The starting design is an antibody Fv that sits against a helical face of a glutathione S-transferase from Pseudomonadota, mainly through its heavy chain (HC), with the light chain (LC) at one side.

Target: MARIGAPPAARDDVVHAVHERIAFCWAHMDSRLSPGSYLLGDALTVLDLYVTVVSRFGPWRARFCEVAPRMAPVVRRVDNEPRLQAFWRERFALE

Starting design: VH: QVQLQQPGAELVKPGASVKLSCKASGYTFTIYRMNWVKQRPGQGLEWIGNIFPLNGMVNYNERFKSKATLTVDTSSSTAYMQLSSLTSDDSAVYYCARISMGDGRNDYWGQGTLVTVSA VL: EIVMTQAAPSVPVTPGESVSISCRSSKSLVNDDGNTGLYWFLQRPGQSPQLLIYRVSNRASGVPDRFSGSGSGTAFTLRISRVEAEDVGVYYCLQILQAPYTFGAGTKLELK

Modelled complex:
């Protein structure tokens, strides 16, 4: 249905507009935070896991790190958490 | 539509400082990093650093950390780079650029400012 | 720091021929979301750099389909089929996986 109702270029414009709004939200969140080693301090919590996962959705991790410089080190730290490596490989094994 | 405007040239003396400008239009200035790139005549491209205009946070290439200072004025949608203690090695074209990240499909570059350091 | 290597400093080509330009990185450029942070730029004489290819294989807006990118991990190729006169310039690969962002040294495409 989307293939019939909208040409690829018009669909891409809508996706980019949504991604820009999401990036603005990430930037706004980041401007309000003062993380320690993790978002809420020195301990890993479920919030760190949630944000780390969400940061991989569109407009993708590179854009998240661009607009969220305070959260970026945290999501990278959580990516590399030894206890979570099997989980990350399973969740993001597709290449 | 998206434009980055830079002055064409700056002539400066050794030991002085210069503040290069990059005026942005046609997009939401505050949520895209502004990159700065150096190119000596006949040479390749070197990334100097970037700045996130919303909060002024910078990333510097270590080689330029004592040379360049990046700032923004969000009210005028203008990014600045100050180069200090100029020497002949600083003679180059300096570009500002919005380089696509994540979902991005395009980039935008200023025309570059030729900085000439001569006695 | 990720080192980007373009082994060929220049490539002579006759109009209408196809050419490939190589770029290698010192480290995998695959980022956390599975995308690969490898970009190709063209700088024509007297002009600013212009994005040709983003994320290895995606053409930027307005870039002709005779430009294509391929590769994975640490080895990447830009292919230009049916080279035209306006394709003359210096081609740079760029990694944007991590700061400091780094360019290859460039490969100059020359018509002969």
């Amino acid at each position: 249905m989307a293939r019939i109702g909208a040409p690829p270029a018009a669909r891409d414009d809508v996706v980019h507009a949504v991604h820009e709004r999401i990036a603005f939200c990430w930037a706004h969140m980041d401007s309000r935070l003062s993380p320690g080693s993790y978002l809420l301090g020195d301990a890993l919590t479920v919030l760190d896991l949630y944000v780390t996962v969400v940061s991989r959705f569109g407009p993708w991790r590179a854009r998240f790190c661009e607009v969220a410089p305070r959260m970026a080190p945290v999501v990278r730290r959580v990516d590399n958490e030894p206890r979570l490596q099997a989980f990350w490989r399973e969740r993001f094994a597709l290449e | 539509q998206v434009q980055l405007q830079q002055p064409g040239a700056e002539l400066v003396k050794p030991g002085a400082s210069v503040k290069l400008s990059c005026k942005a239009s046609g997009y939401t200035f505050t949520i895209y990093r502004m990159n700065w790139v150096k190119q000596r005549p006949g040479q390749g491209l070197e990334w100097i650093g970037n700045i996130f205009p919303l909060n002024g946070m910078v990333n510097y290439n270590e080689r330029f950390k004592s040379k360049a200072t990046l700032t923004v004025d969000t009210s005028s949608s203008t990014a600045y780079m100050q180069l200090s203690s100029l020497t002949s090695d600083d003679s180059a074209v300096y570009y500002c650029a919005r380089i696509s990240m994540g979902d991005g499909r395009n980039d935008y570059w200023g025309q570059g400012t030729l900085v000439t350091v001569s006695a | 720091e990720i080192v980007m290597t373009q082994a060929a400093p220049s490539v002579p080509v006759t109009p209408g021929e196809s050419v490939s330009i190589s770029c290698r990185s010192s480290k995998s450029l695959v980022n956390d979301d599975g995308n690969t942070g490898l970009y190709w730029f063209l700088q024509r004489p007297g002009q600013s750099p212009q994005l040709l290819i983003y994320r290895v294989s995606n053409r930027a807006s307005g870039v002709p389909d005779r430009f294509s990118g391929s590769g994975s991990g640490t080895a990447f190729t830009l292919r230009i089929s049916r080279v035209e006169a306006e394709d003359v310039g210096v081609y740079y690969c760029l990694q944007i996986l991590q700061a400091p962002y780094t360019f290859g040294a460039g490969t100059k495409l020359e018509l002969k």

Numbering is sequential along each chain, and residues without HC or LC belong to the target. HC Ile31, HC Phe52 and HC Leu54 cover Phe24, Ala27 and Val67, while HC Tyr32 and HC Arg33 hydrogen-bond to Glu20, Arg63 and Glu66. LC Asp32 pairs with Arg61. All structures and outcomes here are model predictions, untested by experiment. Each step is compared with the incumbent, the best design so far.

What does HC Y32R do to a site where tyrosine lies against Glu20 and Arg63, hydrogen-bonding to both? Predicted affinity decreases sharply. The variant has no reliable pose, but losing the ring and placing a positive charge beside Arg63 are plausible causes.

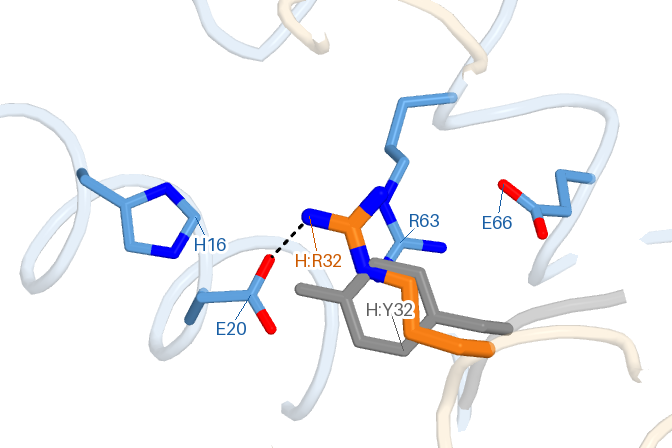
HC Y32R near Glu20 and Arg63, with the old side chain gray, the new one orange and target residues blue. Here and below, any dashes link polar atoms that lie close in one sampled model; only those that persist from model to model count as bonds in the text.

How does HC F52Y/M101F fare, given that HC Phe52 touches Ala27 and Val67, and HC Met101 touches Glu66? The modelled interaction gets stronger, and this becomes the incumbent. HC Tyr52 hydrogen-bonds to the Val67 backbone and rests on Val67 and Pro69, while the backbones of HC Phe101 and HC Gly102 bond to Glu66. These bonds may outweigh contacts lost by HC Arg33 and HC Met57, though neither swap can be credited alone.

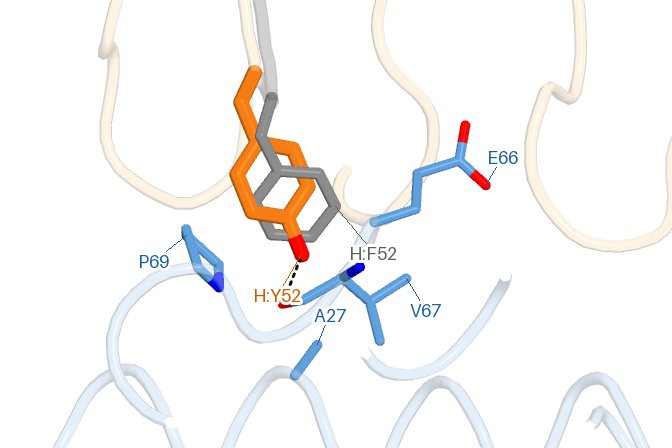
HC F52Y with Ala27, Val67 and Pro69.

What follows from HC T28R/Y52H, which replaces a threonine touching Phe24 and the tyrosine bonded to Val67? The pair is predicted to be strongly deleterious. No dependable pose emerges, so contacts cannot show which swap is responsible.

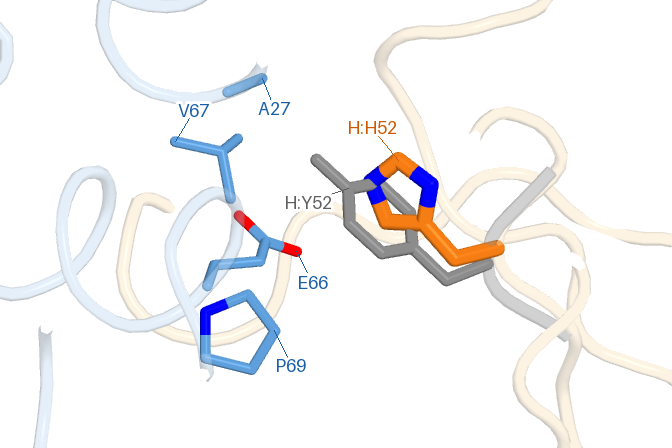
HC Y52H, overlaid on the earlier pose, near Val67 and Pro69.

HC Tyr32 lies on Glu20 and Arg63, and HC Ser100 grazes Glu66, so what comes of HC Y32K/S100T? The variant is far inferior by the score. Its placement is uncertain, but the result echoes HC Y32R and suggests that a flexible cation cannot stand in for this ring.

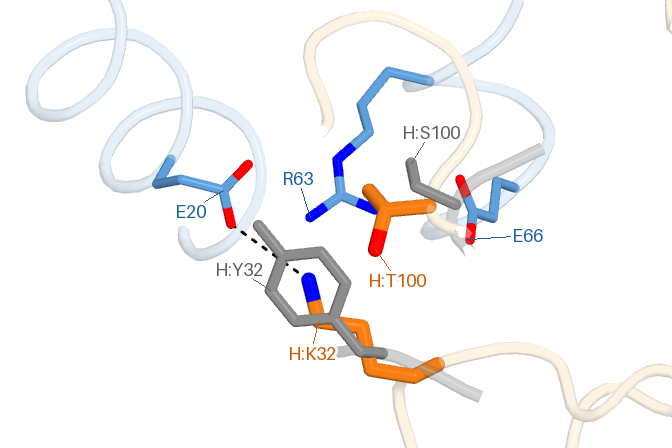
HC Y32K/S100T with Glu20, Arg63 and Glu66.

What happens with HC R33W, where arginine hydrogen-bonds to the Glu66 backbone? Predicted affinity increases, and the swap is kept. Tryptophan preserves that bond and adds packing against Glu66 and Pro69, probably because it combines a hydrogen-bond donor with a broad, flat surface. HC Leu54, HC Met57 and HC Phe101 also gain contacts, although HC Gly102 loses its bond.

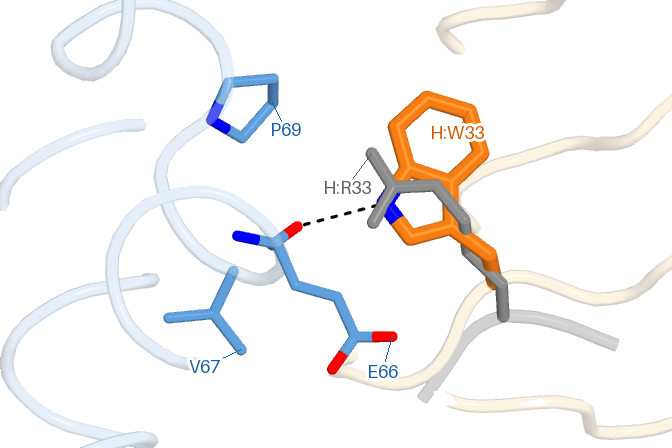
HC R33W with Glu66, Val67 and Pro69.

What is the effect of HC Y52E on the position that covers Val67 and Pro69? The modelled interaction gets much weaker. Glutamate still touches Val67 but loses Pro69 and the backbone bond, and HC Tyr32 stops bonding to Arg63. A charge is probably costly on this nonpolar patch.

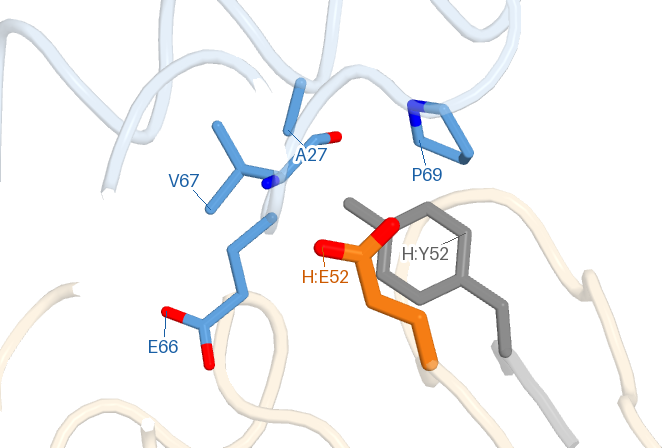
HC Y52E with Ala27, Val67 and Pro69.

And HC Y52G, which removes that same side chain from Val67 and Pro69? It is predicted to be deleterious. Glycine makes no lasting contact, and HC Thr28, HC Ile31 and HC Tyr32 each lose one, suggesting that the ring helps seat the neighboring loop.

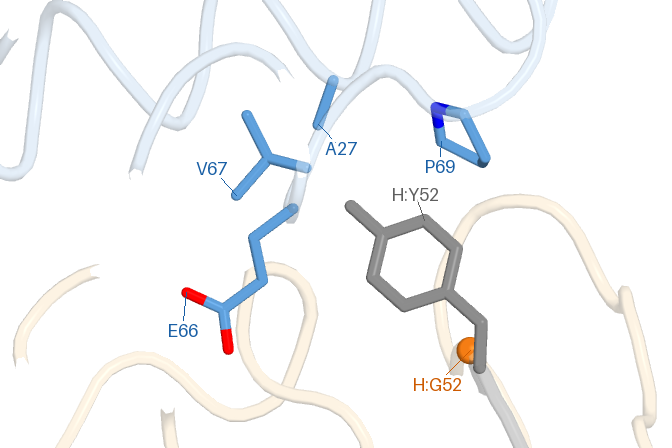
HC Y52G with Ala27, Val67 and Pro69.

How does HC Y52R compare with the tyrosine and its bond to the Val67 backbone? Predicted affinity decreases steeply, and the model cannot place the variant with confidence. Taken with glutamate, this suggests that either charge suits the patch less than an empty space does.

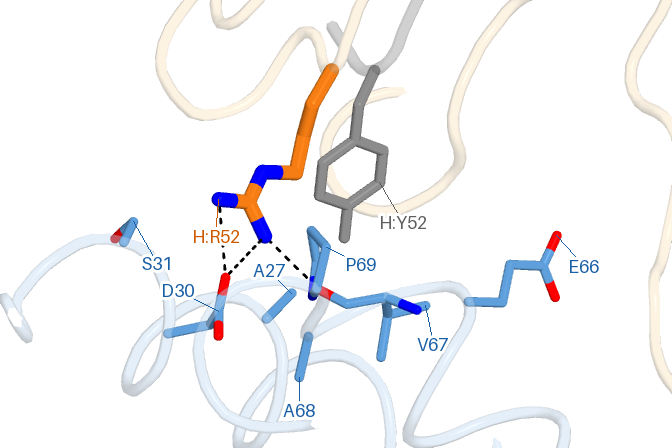
HC Y52R near Ala27, Val67 and Pro69.

HC Gly102 only brushes Ala62, Arg63 and Glu66, so what does HC G102P change? The design is inferior by the score. Proline meets Ala62, but HC Phe101 loses its backbone bond to Glu66, perhaps because the rigid ring restricts the loop.

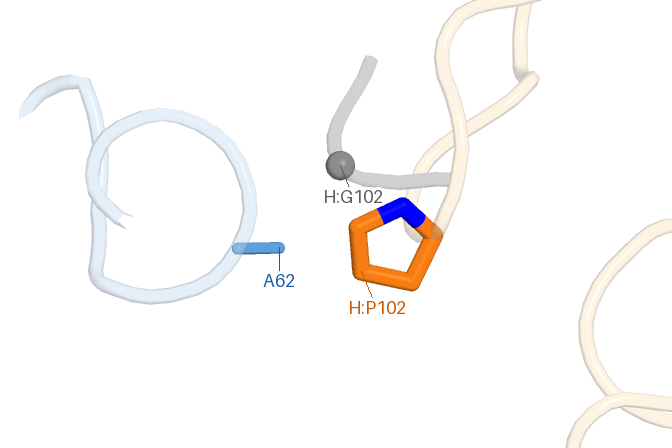
HC G102P near Ala62, with the old binder overlaid on the new pose.

What about HC I31L with LC D33E, when the isoleucine touches Phe24 and Ala27 and the aspartate forms salt bridges with Arg61 and Arg76? The modelled interaction gets weaker. Leucine keeps Phe24 and the backbone bond to Arg63 but loses Ala27, and glutamate bridges only to Arg61. Both swaps conserve chemistry, so shape and reach may matter at either site.

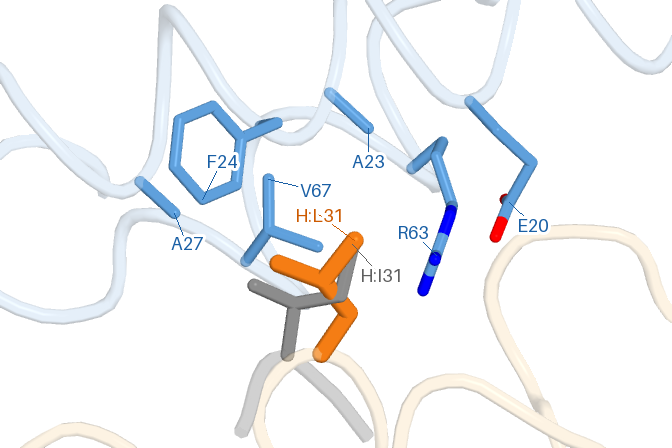
HC I31L with Phe24, Ala27 and Arg63.

Where does HC L54M/G104A lead, with HC Leu54 against Ala27, His28 and Ser31, and HC Gly104 making no regular contact? It is predicted to be beneficial and becomes the incumbent. Methionine trades Ser31 for Phe24, and alanine stays clear of the target. HC Gly102 regains its Glu66 bond and HC Asp103 meets Arg63, while HC Thr28, HC Ile31 and HC Trp33 each shed a contact. The gain could come from methionine's flexible fit, a subtly reshaped loop, or both.

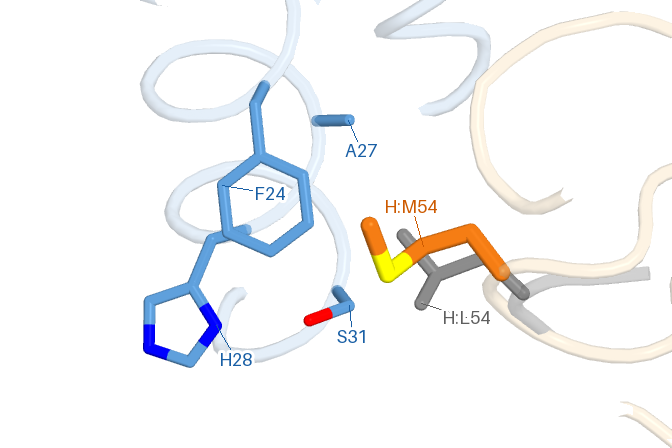
HC L54M with Phe24, Ala27, His28 and Ser31.

What does HC W33I/I99V do, given that the tryptophan bonds to the Glu66 backbone and covers Pro69, while HC Ile99 skims Glu66? Predicted affinity decreases greatly. The pose shifts, and HC Ile33 touches Glu66 without bonding to it. Losing the donor and its ring is the likelier cause, as HC Val99 skims Glu66 much as before.

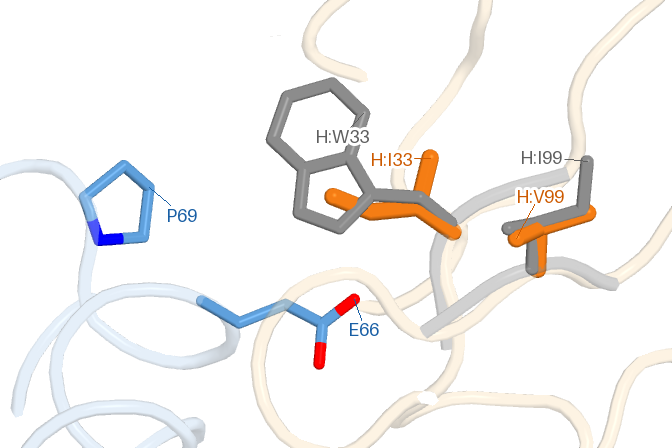
HC W33I/I99V with Glu66 and Pro69.

How does HC G102D with LC D33G turn out, replacing a glycine whose backbone bonds to Glu66 and an aspartate paired with Arg61 and Arg76? The combination is predicted to be deleterious. HC Asp102 loses the bond and sits near the like-charged Glu20, while LC Gly33 loses both salt bridges. Either change could hurt, even though LC Asp32 picks up a bridge to Arg76.

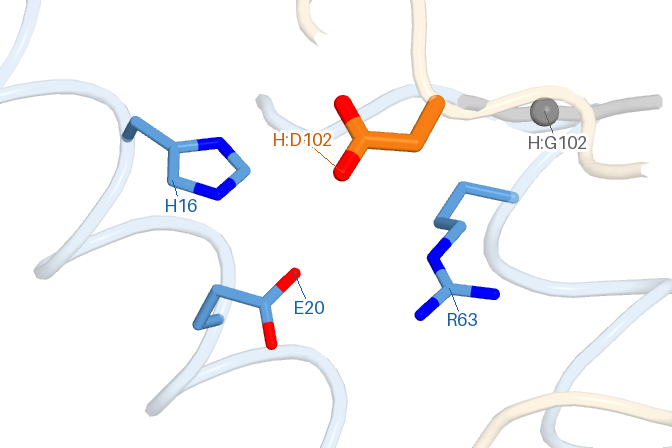
HC G102D near Glu20 and Arg63, with the old binder overlaid on the new pose.

HC Asn55 lightly touches Pro69 and Arg70, and LC Asp32 rests on Arg76, so what comes of HC N55D with LC D32E? The result is far inferior by the score. LC Glu32 gains a salt bridge to Arg76 and touches Arg61, while HC Asp55 makes no stable contact and HC Tyr52 slips off Pro69. These changes do not readily explain so large a drop.

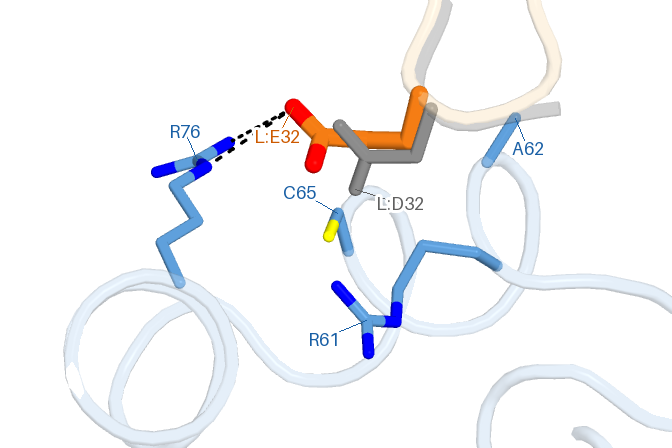
LC D32E near Arg61 and Arg76, with the old binder overlaid on the new pose.

What happens when HC W33Y/Y52F exchanges the rings that bond to the backbones of Glu66 and Val67? The modelled interaction gets weaker. HC Tyr33 touches Glu66 and HC Phe52 touches Ala27 and Val67, but both bonds and both Pro69 contacts disappear. Aromatic bulk alone seems insufficient without well-placed donors.

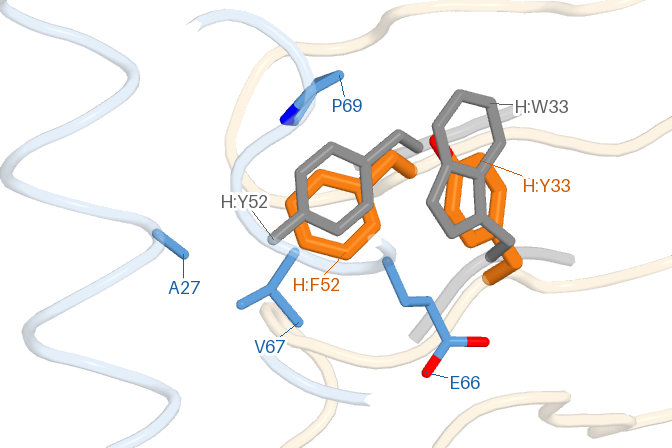
HC W33Y/Y52F with Ala27, Glu66, Val67 and Pro69.

How does HC Y52E/S100T fare, with the tyrosine bonded to Val67 and the serine now bonded to Glu66? Predicted affinity decreases sharply. Both bonds vanish, leaving glutamate against Val67 and threonine only grazing Arg63 and Glu66. HC Y52E was strongly unfavorable alone, so it may account for the loss.

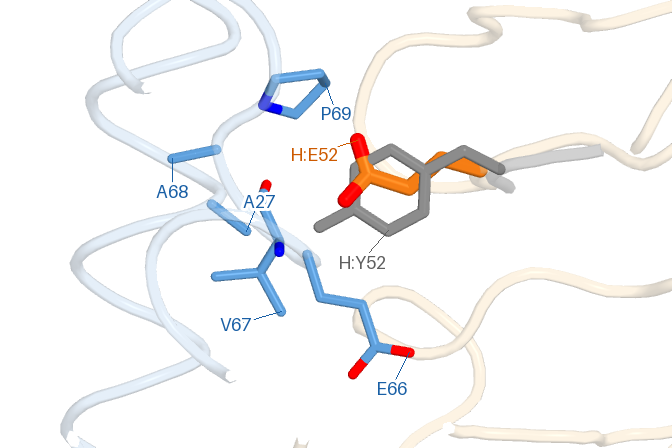
HC Y52E with Glu66, Val67 and Pro69.

What does HC M54Y do where methionine lies across Phe24, Ala27 and His28? It is predicted to be neutral, and the incumbent stays. Tyrosine keeps those contacts, reaches Ser31 and hydrogen-bonds to His28. The cost of shedding water from these polar groups may cancel the gain.

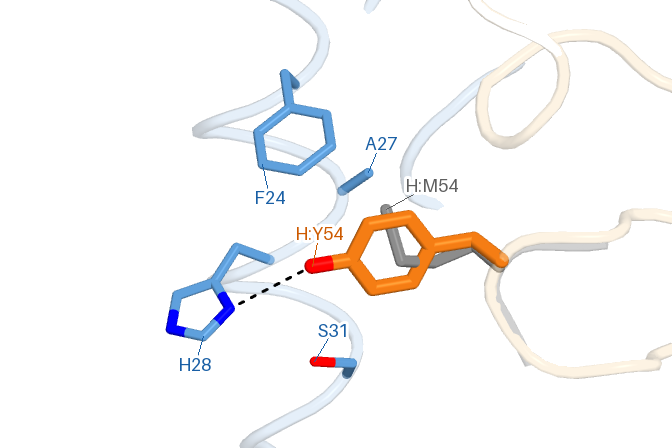
HC M54Y with Phe24, Ala27, His28 and Ser31.

And HC I31M/G102Q, where isoleucine touches Phe24 and the glycine backbone bonds to Glu66? The modelled interaction gets much weaker. Methionine adds Ala23, and glutamine trades the Glu66 bond for one to the Pro59 backbone and a contact with Arg63. HC Tyr32 loses its packing on Glu20 and its bond to Arg63, so the larger side chains may be unsettling it.

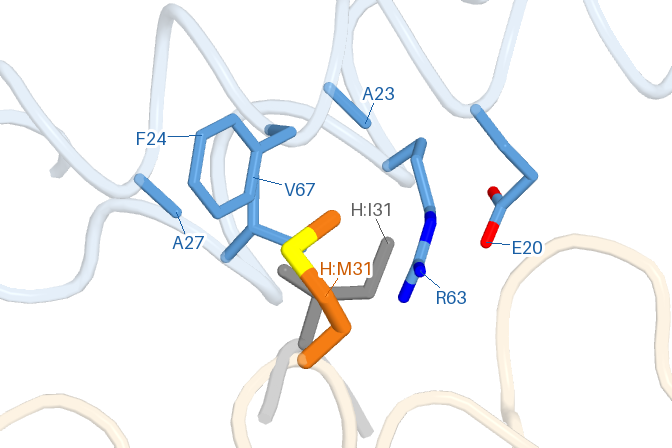
HC I31M with Glu20, Ala23, Phe24 and Arg63.

The best design overall carries HC R33W/F52Y/L54M/M101F/G104A with an unchanged LC. It is far superior to the start by the score, and its interface is modelled with confidence.

Final design: VH: QVQLQQPGAELVKPGASVKLSCKASGYTFTIYWMNWVKQRPGQGLEWIGNIYPMNGMVNYNERFKSKATLTVDTSSSTAYMQLSSLTSDDSAVYYCARISFGDARNDYWGQGTLVTVSA VL: EIVMTQAAPSVPVTPGESVSISCRSSKSLVNDDGNTGLYWFLQRPGQSPQLLIYRVSNRASGVPDRFSGSGSGTAFTLRISRVEAEDVGVYYCLQILQAPYTFGAGTKLELK

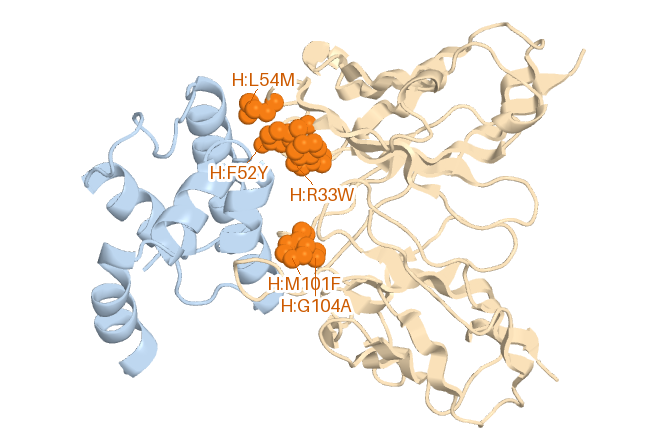
The final complex, with the target pale blue, the binder pale orange and side chains that differ from the start as orange spheres.

For this target, the predictions favor three aromatic hydrogen-bond donors: HC Tyr32 against Glu20 and Arg63, HC Trp33 at the Glu66 backbone, and HC Tyr52 at the Val67 backbone, the latter two also covering Pro69. Around Phe24, they favor HC Ile31 and a large uncharged side chain at HC 54, either methionine or tyrosine. Glu66 is held by HC Ser100 and the backbones of HC Phe101 and HC Gly102, while LC Asp33 supplies a negative charge for Arg61 and Arg76, though several of these preferences rest on paired swaps.

The predictions disfavor positive charge at HC 32, either charge or glycine at HC 52, and losing the donor at HC 33. Every variant that replaces HC Gly102 also falls behind. An added salt bridge or hydrogen bond does not by itself raise predicted affinity, so preserving the central rings and their bonds comes first.